Engineer: The target is NAD(P)H-quinone oxidoreductase subunit I from Methanosarcinales, possibly one domain of it: MANQMSFKKVKVSEECVGCGVCETVCPVNNLLEDGAEFDPDRAKLAIKVTNGEAAVDEEVCLTCGTCTFNCPSGAVYAEYEPRAS

The starting antibody Fv is: VH: DVQLQESGPSLVKPSQTLSLTCSVTGDSVNRGYWSWIRKFPGNRLEYMGYVNKYGYLYYNPSLKSRISITRDTSKNQYYLDLNSVTTEDTATYYCANLQRGYWGQGTLVTVSA VL: DIVLTQSPATLSVTPGNSVSLSCRASQSIFFLLHWYQQKSHESPRLLIKYDSIRMSGIPSRFRGRGRGTRFRLSINSVETEDFGMYFCQQSFIPPFTFGGGTKLEIK

Modelled complex:
Amino acid sequence: MANQMSFKKVKVSEECVGCGVCETVCPVNNLLEDGAEFDPDRAKLAIKVTNGEAAVDEEVCLTCGTCTFNCPSGAVYAEYEPRAS
Amino acid sequence: DVQLQESGPSLVKPSQTLSLTCSVTGDSVNRGYWSWIRKFPGNRLEYMGYVNKYGYLYYNPSLKSRISITRDTSKNQYYLDLNSVTTEDTATYYCANLQRGYWGQGTLVTVSA
Amino acid sequence: DIVLTQSPATLSVTPGNSVSLSCRASQSIFFLLHWYQQKSHESPRLLIKYDSIRMSGIPSRFRGRGRGTRFRLSINSVETEDFGMYFCQQSFIPPFTFGGGTKLEIK
């Protein structure tokens, strides 16, 4: 039953207030920030607040979902799709 | 080298406010999120809350409205206030950056009349 | 709150033998599980973050493995400096809770 849907991607609704919780709790971002060569202007973060709104980089995001559970407004959420079959 | 150090009183009376300072050297409080954690007698650790790089706050609901975390980026410090303490708040208090694995040495705060 | 249950509560081992410590989460936390060591009168020391990533300076005899709800910390050929408390901690859903700990002691 639960296996009929798979986690497709993280989305951001217009309710986002740019608090940055999602950016700071993201494991991909945290591991990138550990690198000695980390450059905040050039790094390809999985989720980042730009102009007061969170934006997801789908090529980098691991779809772990932690940002959705940490988002205080629910603006960052998971989209699901039917499993291929 | 990154160093976190807690400072504040070691003895607080019931009903008063427990206030602690975390001084950070070697890294900026503008990076990641910065936490307060306490360890009760008997080795139980409780996550209290954080302030993130944008100043957003998270508080453990178990502390209700008693907790306040603030920061001063010009001093590279962040702070804990815990209001209306009781003897059950006796613990060793740590400041920490959990993402980077940095912990202060901890400060024992005893709440006693 | 996510409950992390560590077992056993106490693990007695002769130096040179290998051990495995268990941490079980009350719901899936993906790979967002971290392992700490705390010796008497010291601050917690992060050993492994995100299940399997060993921190700089941590000996290779420490290994993390797990995903979802079941996680283990292995210590191959335990050395005398390894005795102390071990905690797991999750960063998936706040509050970022800790387990109750496993005491690793000399047999």

Where do they meet?

Analyst: Numbering each chain sequentially, the heavy chain (HC) faces target C19, T24 and the acidic E23 and D34. The light chain (LC) covers target P27, L31 and the stretch from L62 to N70. All structures and binding effects here come from computation, not measurement.

Engineer: Take the starting design as the baseline, and keep a candidate only if it improves on the baseline. What about LC F to G at position 30 and I to A at 93?

Analyst: The ranking hardly moves. LC position 30 loses target C64, and A93 only grazes target F69. LC F31 picks up C64, which may compensate.

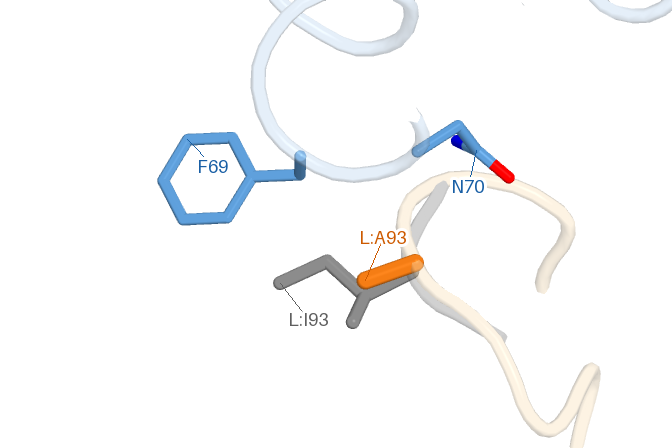
LC I to A at 93 beside target F69 and N70, with the old side chain gray, the new one orange and target residues blue. In every panel, a dashed line is a polar contact in that particular model; a bond that most other predictions lack is treated as absent in the text.

Engineer: And HC Q to S at position 99, with LC P to L at 94?

Analyst: This candidate ranks better and becomes the baseline. HC S99 gives up glutamine's hydrogen bonds to target T24 and N30, though it still touches N30. LC L94 gains a backbone hydrogen bond to target N70, plausibly because leucine has the amide hydrogen that proline lacks. Neither substitution can take sole credit.

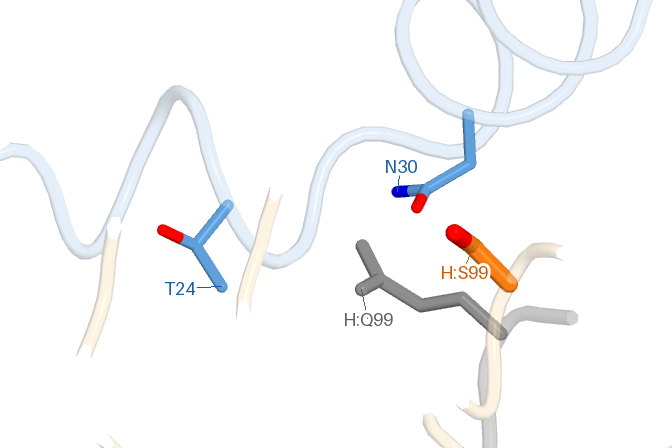
HC Q to S at 99, near target T24 and N30.

Engineer: Next is HC Y to R at position 56, with LC F to N at 31, L to V at 32 and Y to D at 50.

Analyst: Computed binding goes down sharply. LC N31 loses target P27 and L62, V32 loses target T66, and D50 scarcely reaches target P27 and L31. HC R56 loses target G18. Stripping large side chains from the nonpolar patch around P27 is a likely cause.

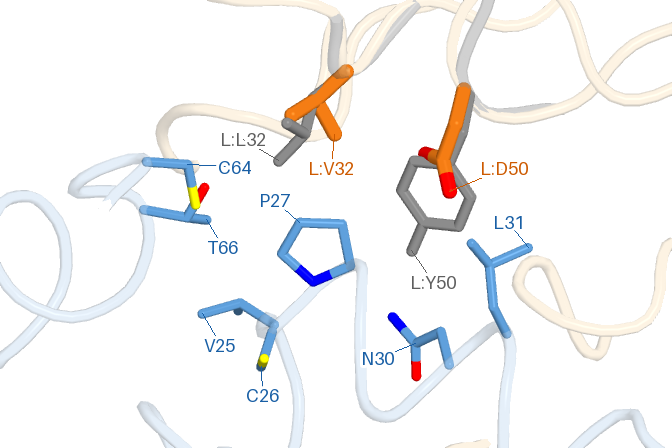
LC Y to D at 50 and L to V at 32, around target P27, N30, L31 and T66.

Engineer: What of LC F to L at position 30 and M to Q at 55?

Analyst: It ties with the baseline. LC L30 covers target C64 as phenylalanine does, so a ring seems unnecessary. LC position 55 only brushes target D34 either way.

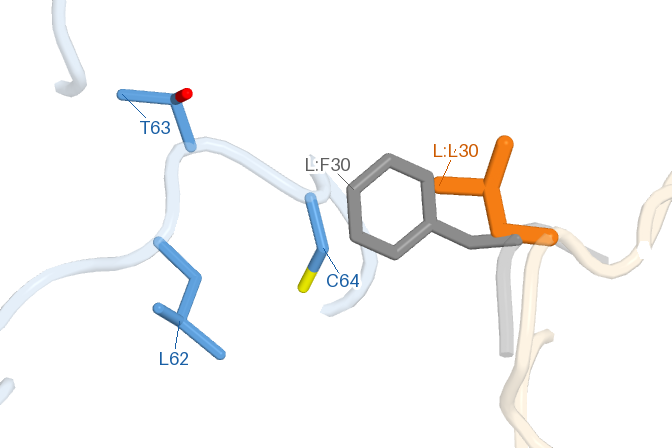
LC F to L at 30, beside target L62, T63 and C64.

Engineer: Consider HC Y to F at position 33, with LC F to Y at 30, L to G at 32 and Y to L at 50.

Analyst: That underperforms in silico. HC F33 still rests on target T24, but LC G32 has no side chain to cover target P27 and T66. LC L50 loses target N30, and Y30 hardly meets target C64. The thinner packing probably costs it.

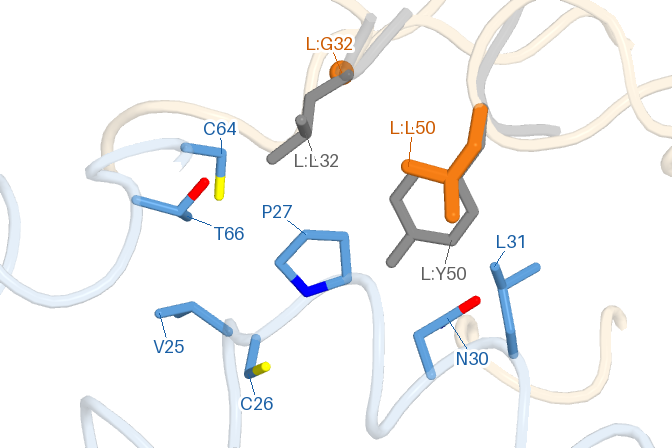
LC Y to L at 50 and L to G at 32, facing target P27, N30, L31 and T66.

Engineer: How about LC Y to R at position 50 and F to L at 92?

Analyst: It ranks worse, and the pose shifts. LC R50 trades tyrosine's broad contact with target P27, N30 and L31 for a hydrogen bond to the P27 backbone, perhaps a poor exchange on a largely nonpolar surface. LC L92 still touches target T66 and F69 but loses its backbone bond to T66.

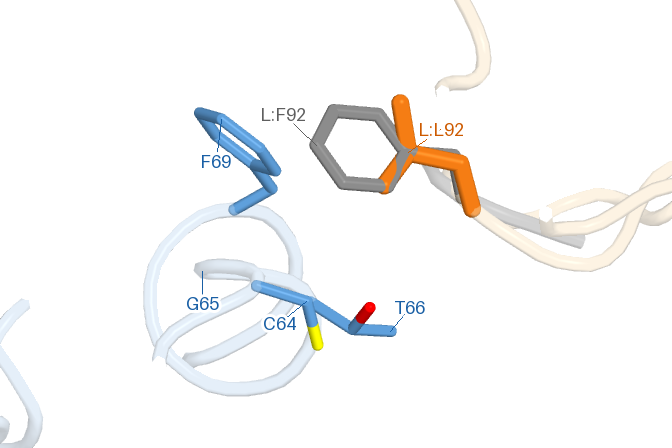
LC F to L at 92, near target T66 and F69.

Engineer: Now HC G to H at position 32, with LC F to I at 30, L to I at 32 and I to L at 93.

Analyst: Computed binding stays about level. The LC substitutions preserve their nonpolar contacts. HC H32 adds a hydrogen bond to target E33, while LC F92 loses its backbone bond to target T66, so gains and losses may cancel.

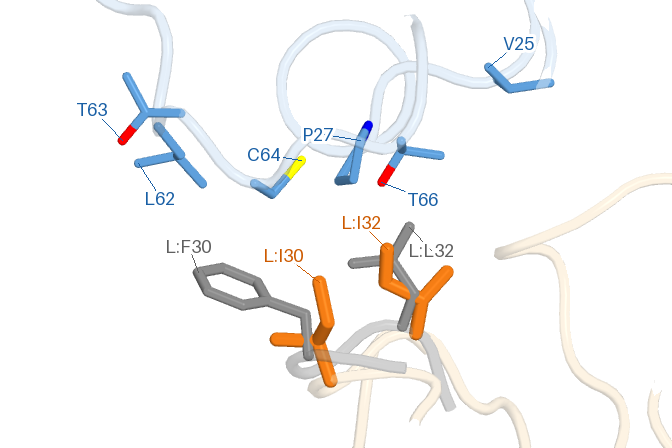
LC L to I at 32 and F to I at 30, by target P27, C64 and T66.

Engineer: What happens with HC Y to P at position 54 and LC L to R at 32?

Analyst: It ranks far worse. HC P54 loses tyrosine's contacts with target G20, E23 and V49, including the hydrogen bond to E23, and proline may distort the loop. LC R32 hydrogen-bonds to target C64 and T66 but leaves P27. The pose moves, and HC N52 loses its bond to the target C19 backbone.

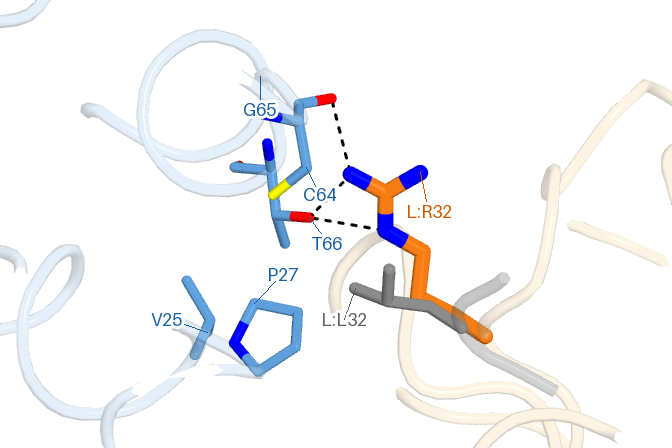
LC L to R at 32, among target P27, C64 and T66.

Engineer: And LC L to M at position 32 with L to Q at 94?

Analyst: The ranking is essentially unchanged. LC M32 keeps target P27 and T66 and adds C64. LC Q94 retains the backbone bond to target N70, consistent with that backbone mattering more than leucine itself.

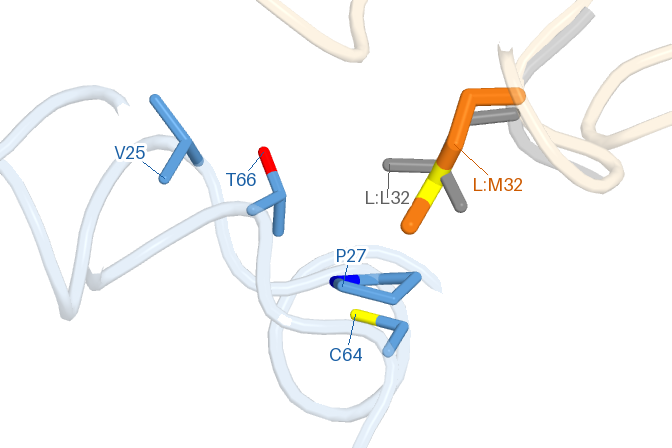
LC L to M at 32, near target P27, C64 and T66.

Engineer: Then HC G to H at position 32 and K to R at 53, with LC F to L at 30 and L to E at 32?

Analyst: It outperforms in silico, and all four substitutions enter the baseline. HC R53 keeps the salt bridge to target E23, adds one to D41 and lies against P40; arginine's broad charged group suits neighboring acids. HC H32 engages target E33 and F38, and HC R31 gains a bond to the F38 backbone. LC E32 hydrogen-bonds to target T66 while still covering P27, and L30 keeps target C64. HC H32 and LC L30 each appear in earlier ties, which points tentatively to the other two.

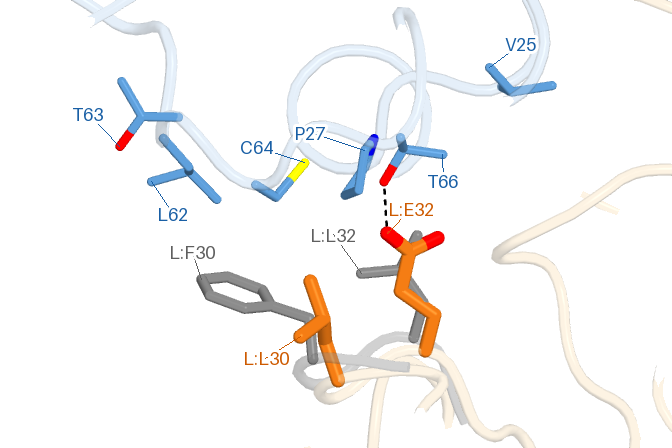
LC L to E at 32 and F to L at 30, by target P27, C64 and T66.

Engineer: From there, what about LC E to I at position 32 and M to Q at 55?

Analyst: The two rank about alike. LC I32 covers target P27 and T66 without the hydrogen bond, and Q55 stays marginal to target D34. That suggests glutamate's bond is dispensable.

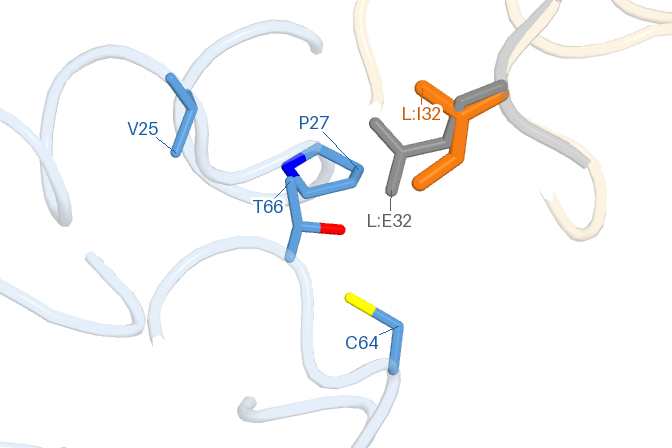
LC E to I at 32, facing target P27 and T66.

Engineer: Take HC R to N at position 31, N to E at 52 and R to K at 53, with LC Y to F at 50.

Analyst: Computed binding goes down steeply. The complex cannot be placed reliably, so no new contacts explain it. The substitutions alter baseline contacts with target F38, C19, D41 and N30, and removing positive charge while adding negative may be unfavorable near the target's acids.

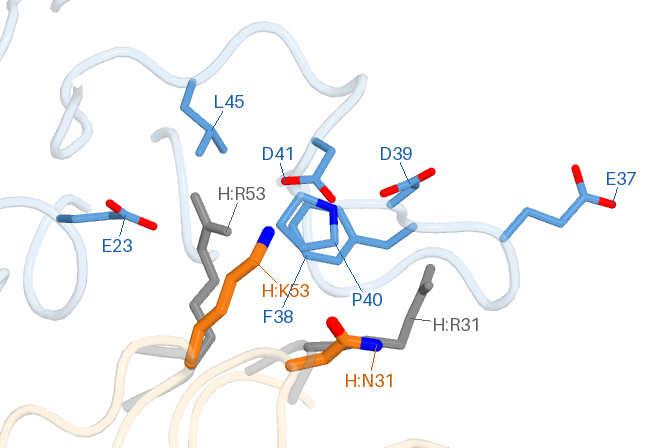
HC R to K at 53 and R to N at 31, overlaid on the baseline pose near target E23, F38, P40 and D41.

Engineer: What about LC E to K at position 32 and L to F at 94?

Analyst: This one ranks worse. LC K32 still touches target P27 and hydrogen-bonds to T66, though it packs less against T66. LC F94 keeps target V25 and N70 and adds V21. These contacts do not clearly explain the drop.

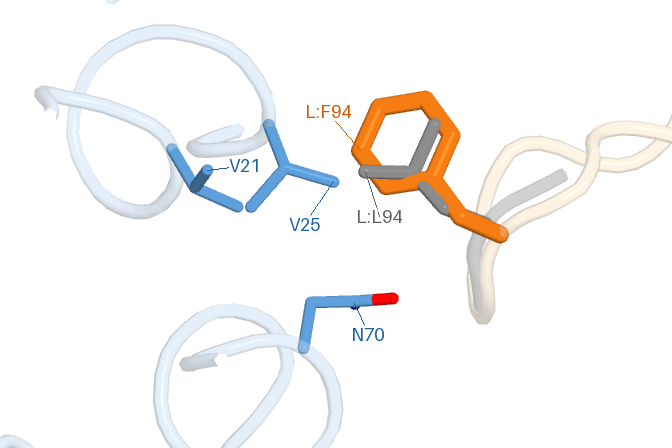
LC L to F at 94, beside target V21, V25 and N70.

Engineer: And HC R to K at position 53 and G to A at 101, with LC E to I at 32 and I to L at 93?

Analyst: Computed binding goes down. HC K53 keeps target E23 but loses D41 and P40, and HC R31 and Y54 lose their bonds to the target backbone. LC I32 loses its bond to target T66 and L93 keeps F69, but both feature in earlier ties. Lysine is therefore the main suspect, though HC A101, with no stable target contact, could affect its loop.

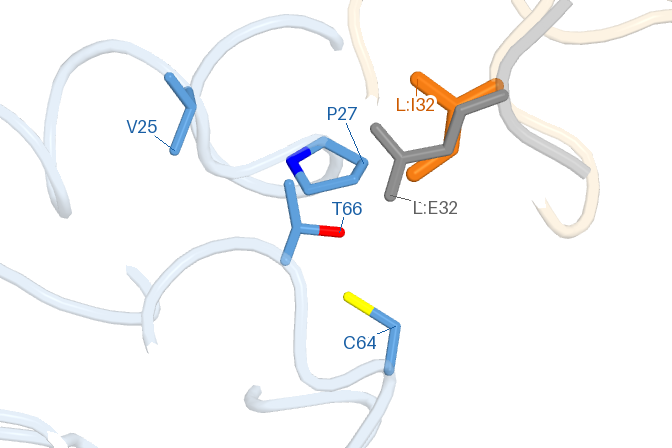
LC E to I at 32, near target P27, C64 and T66.

Engineer: How does HC N to L at position 52 fare with Y to F at 56?

Analyst: It underperforms in silico. HC L52 touches target G20 and E23 but cannot make asparagine's hydrogen bond to the C19 backbone. HC F56 shifts from target G18 toward G20 and V49, and HC Y54 leaves E23, bonding to D41 instead. The new packing apparently fails to replace the lost polar contacts.

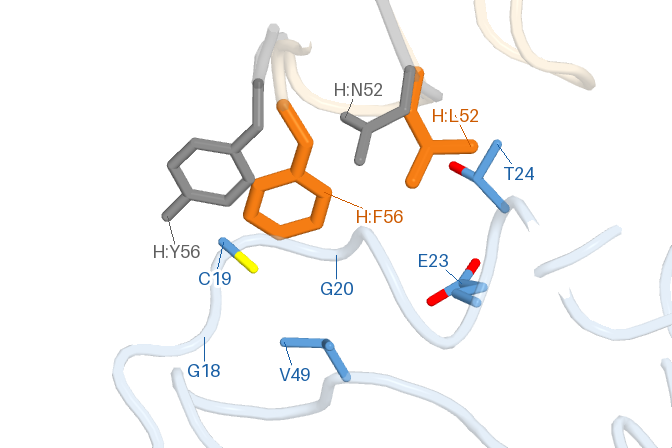
HC Y to F at 56 and N to L at 52, around target C19, G20, E23 and V49.

Engineer: What of HC R to K at position 53 and Y to H at 56, with LC F to I at 31 and I to R at 93?

Analyst: The candidate ranks worse. HC K53 again loses target D41 and P40, and H56 loses target G18. LC I31 no longer holds target P27 or C64, while R93 still touches F69. The cost may be shared.

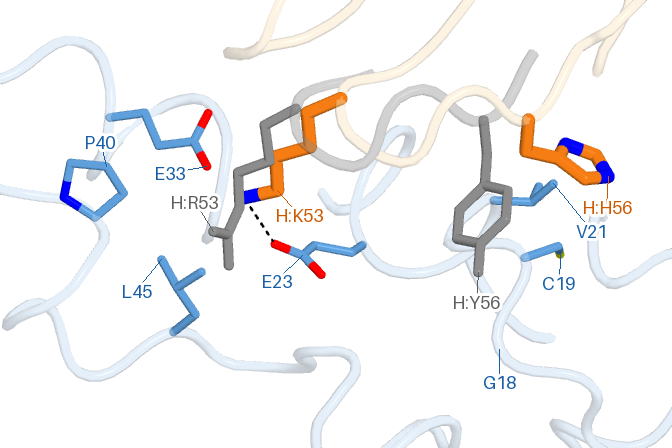
HC R to K at 53 and Y to H at 56, near target G18, C19, E23 and P40.

Engineer: Which design comes out on top?

Analyst: The baseline carrying HC H32, R53 and S99 with LC L30, E32 and L94. It ranks far better than the start, with a confidently predicted interface: VH: DVQLQESGPSLVKPSQTLSLTCSVTGDSVNRHYWSWIRKFPGNRLEYMGYVNRYGYLYYNPSLKSRISITRDTSKNQYYLDLNSVTTEDTATYYCANLSRGYWGQGTLVTVSA VL: DIVLTQSPATLSVTPGNSVSLSCRASQSILFELHWYQQKSHESPRLLIKYDSIRMSGIPSRFRGRGRGTRFRLSINSVETEDFGMYFCQQSFILPFTFGGGTKLEIK

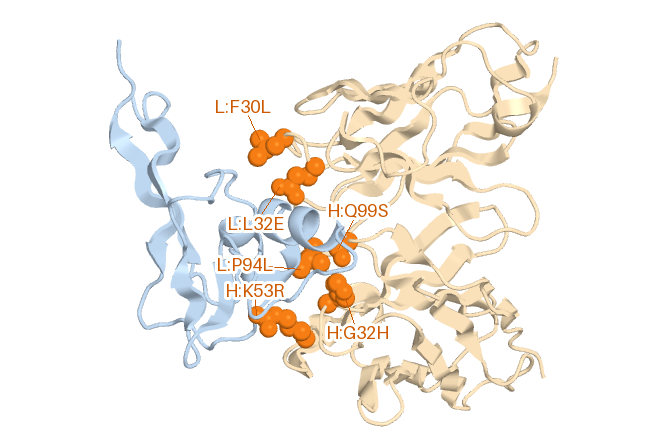
The final complex, with the target pale blue, the binder pale orange and side chains that differ from the start as orange spheres.

Engineer: So what does this target want from a binder?

Analyst: With the caution that every substitution comes in a group, the predictions favor arginine at HC 53 spanning target E23 and D41. Around it, they favor hydrogen-bonding HC R31, N52 and Y54, with Y56 against target C19. Near target P27, they favor aromatic LC F31 and Y50, plus a side chain at LC 32 that covers both P27 and T66, such as leucine, isoleucine, methionine or glutamate. LC 94 appears to need a backbone amide for target N70, with leucine or glutamine both suitable. LC 30, 55 and 93 look tolerant.

The predictions disfavor candidates that shrink the side chains around target P27, put positive charge at LC 32, replace HC N52, or place proline at HC 54 or phenylalanine at LC 94.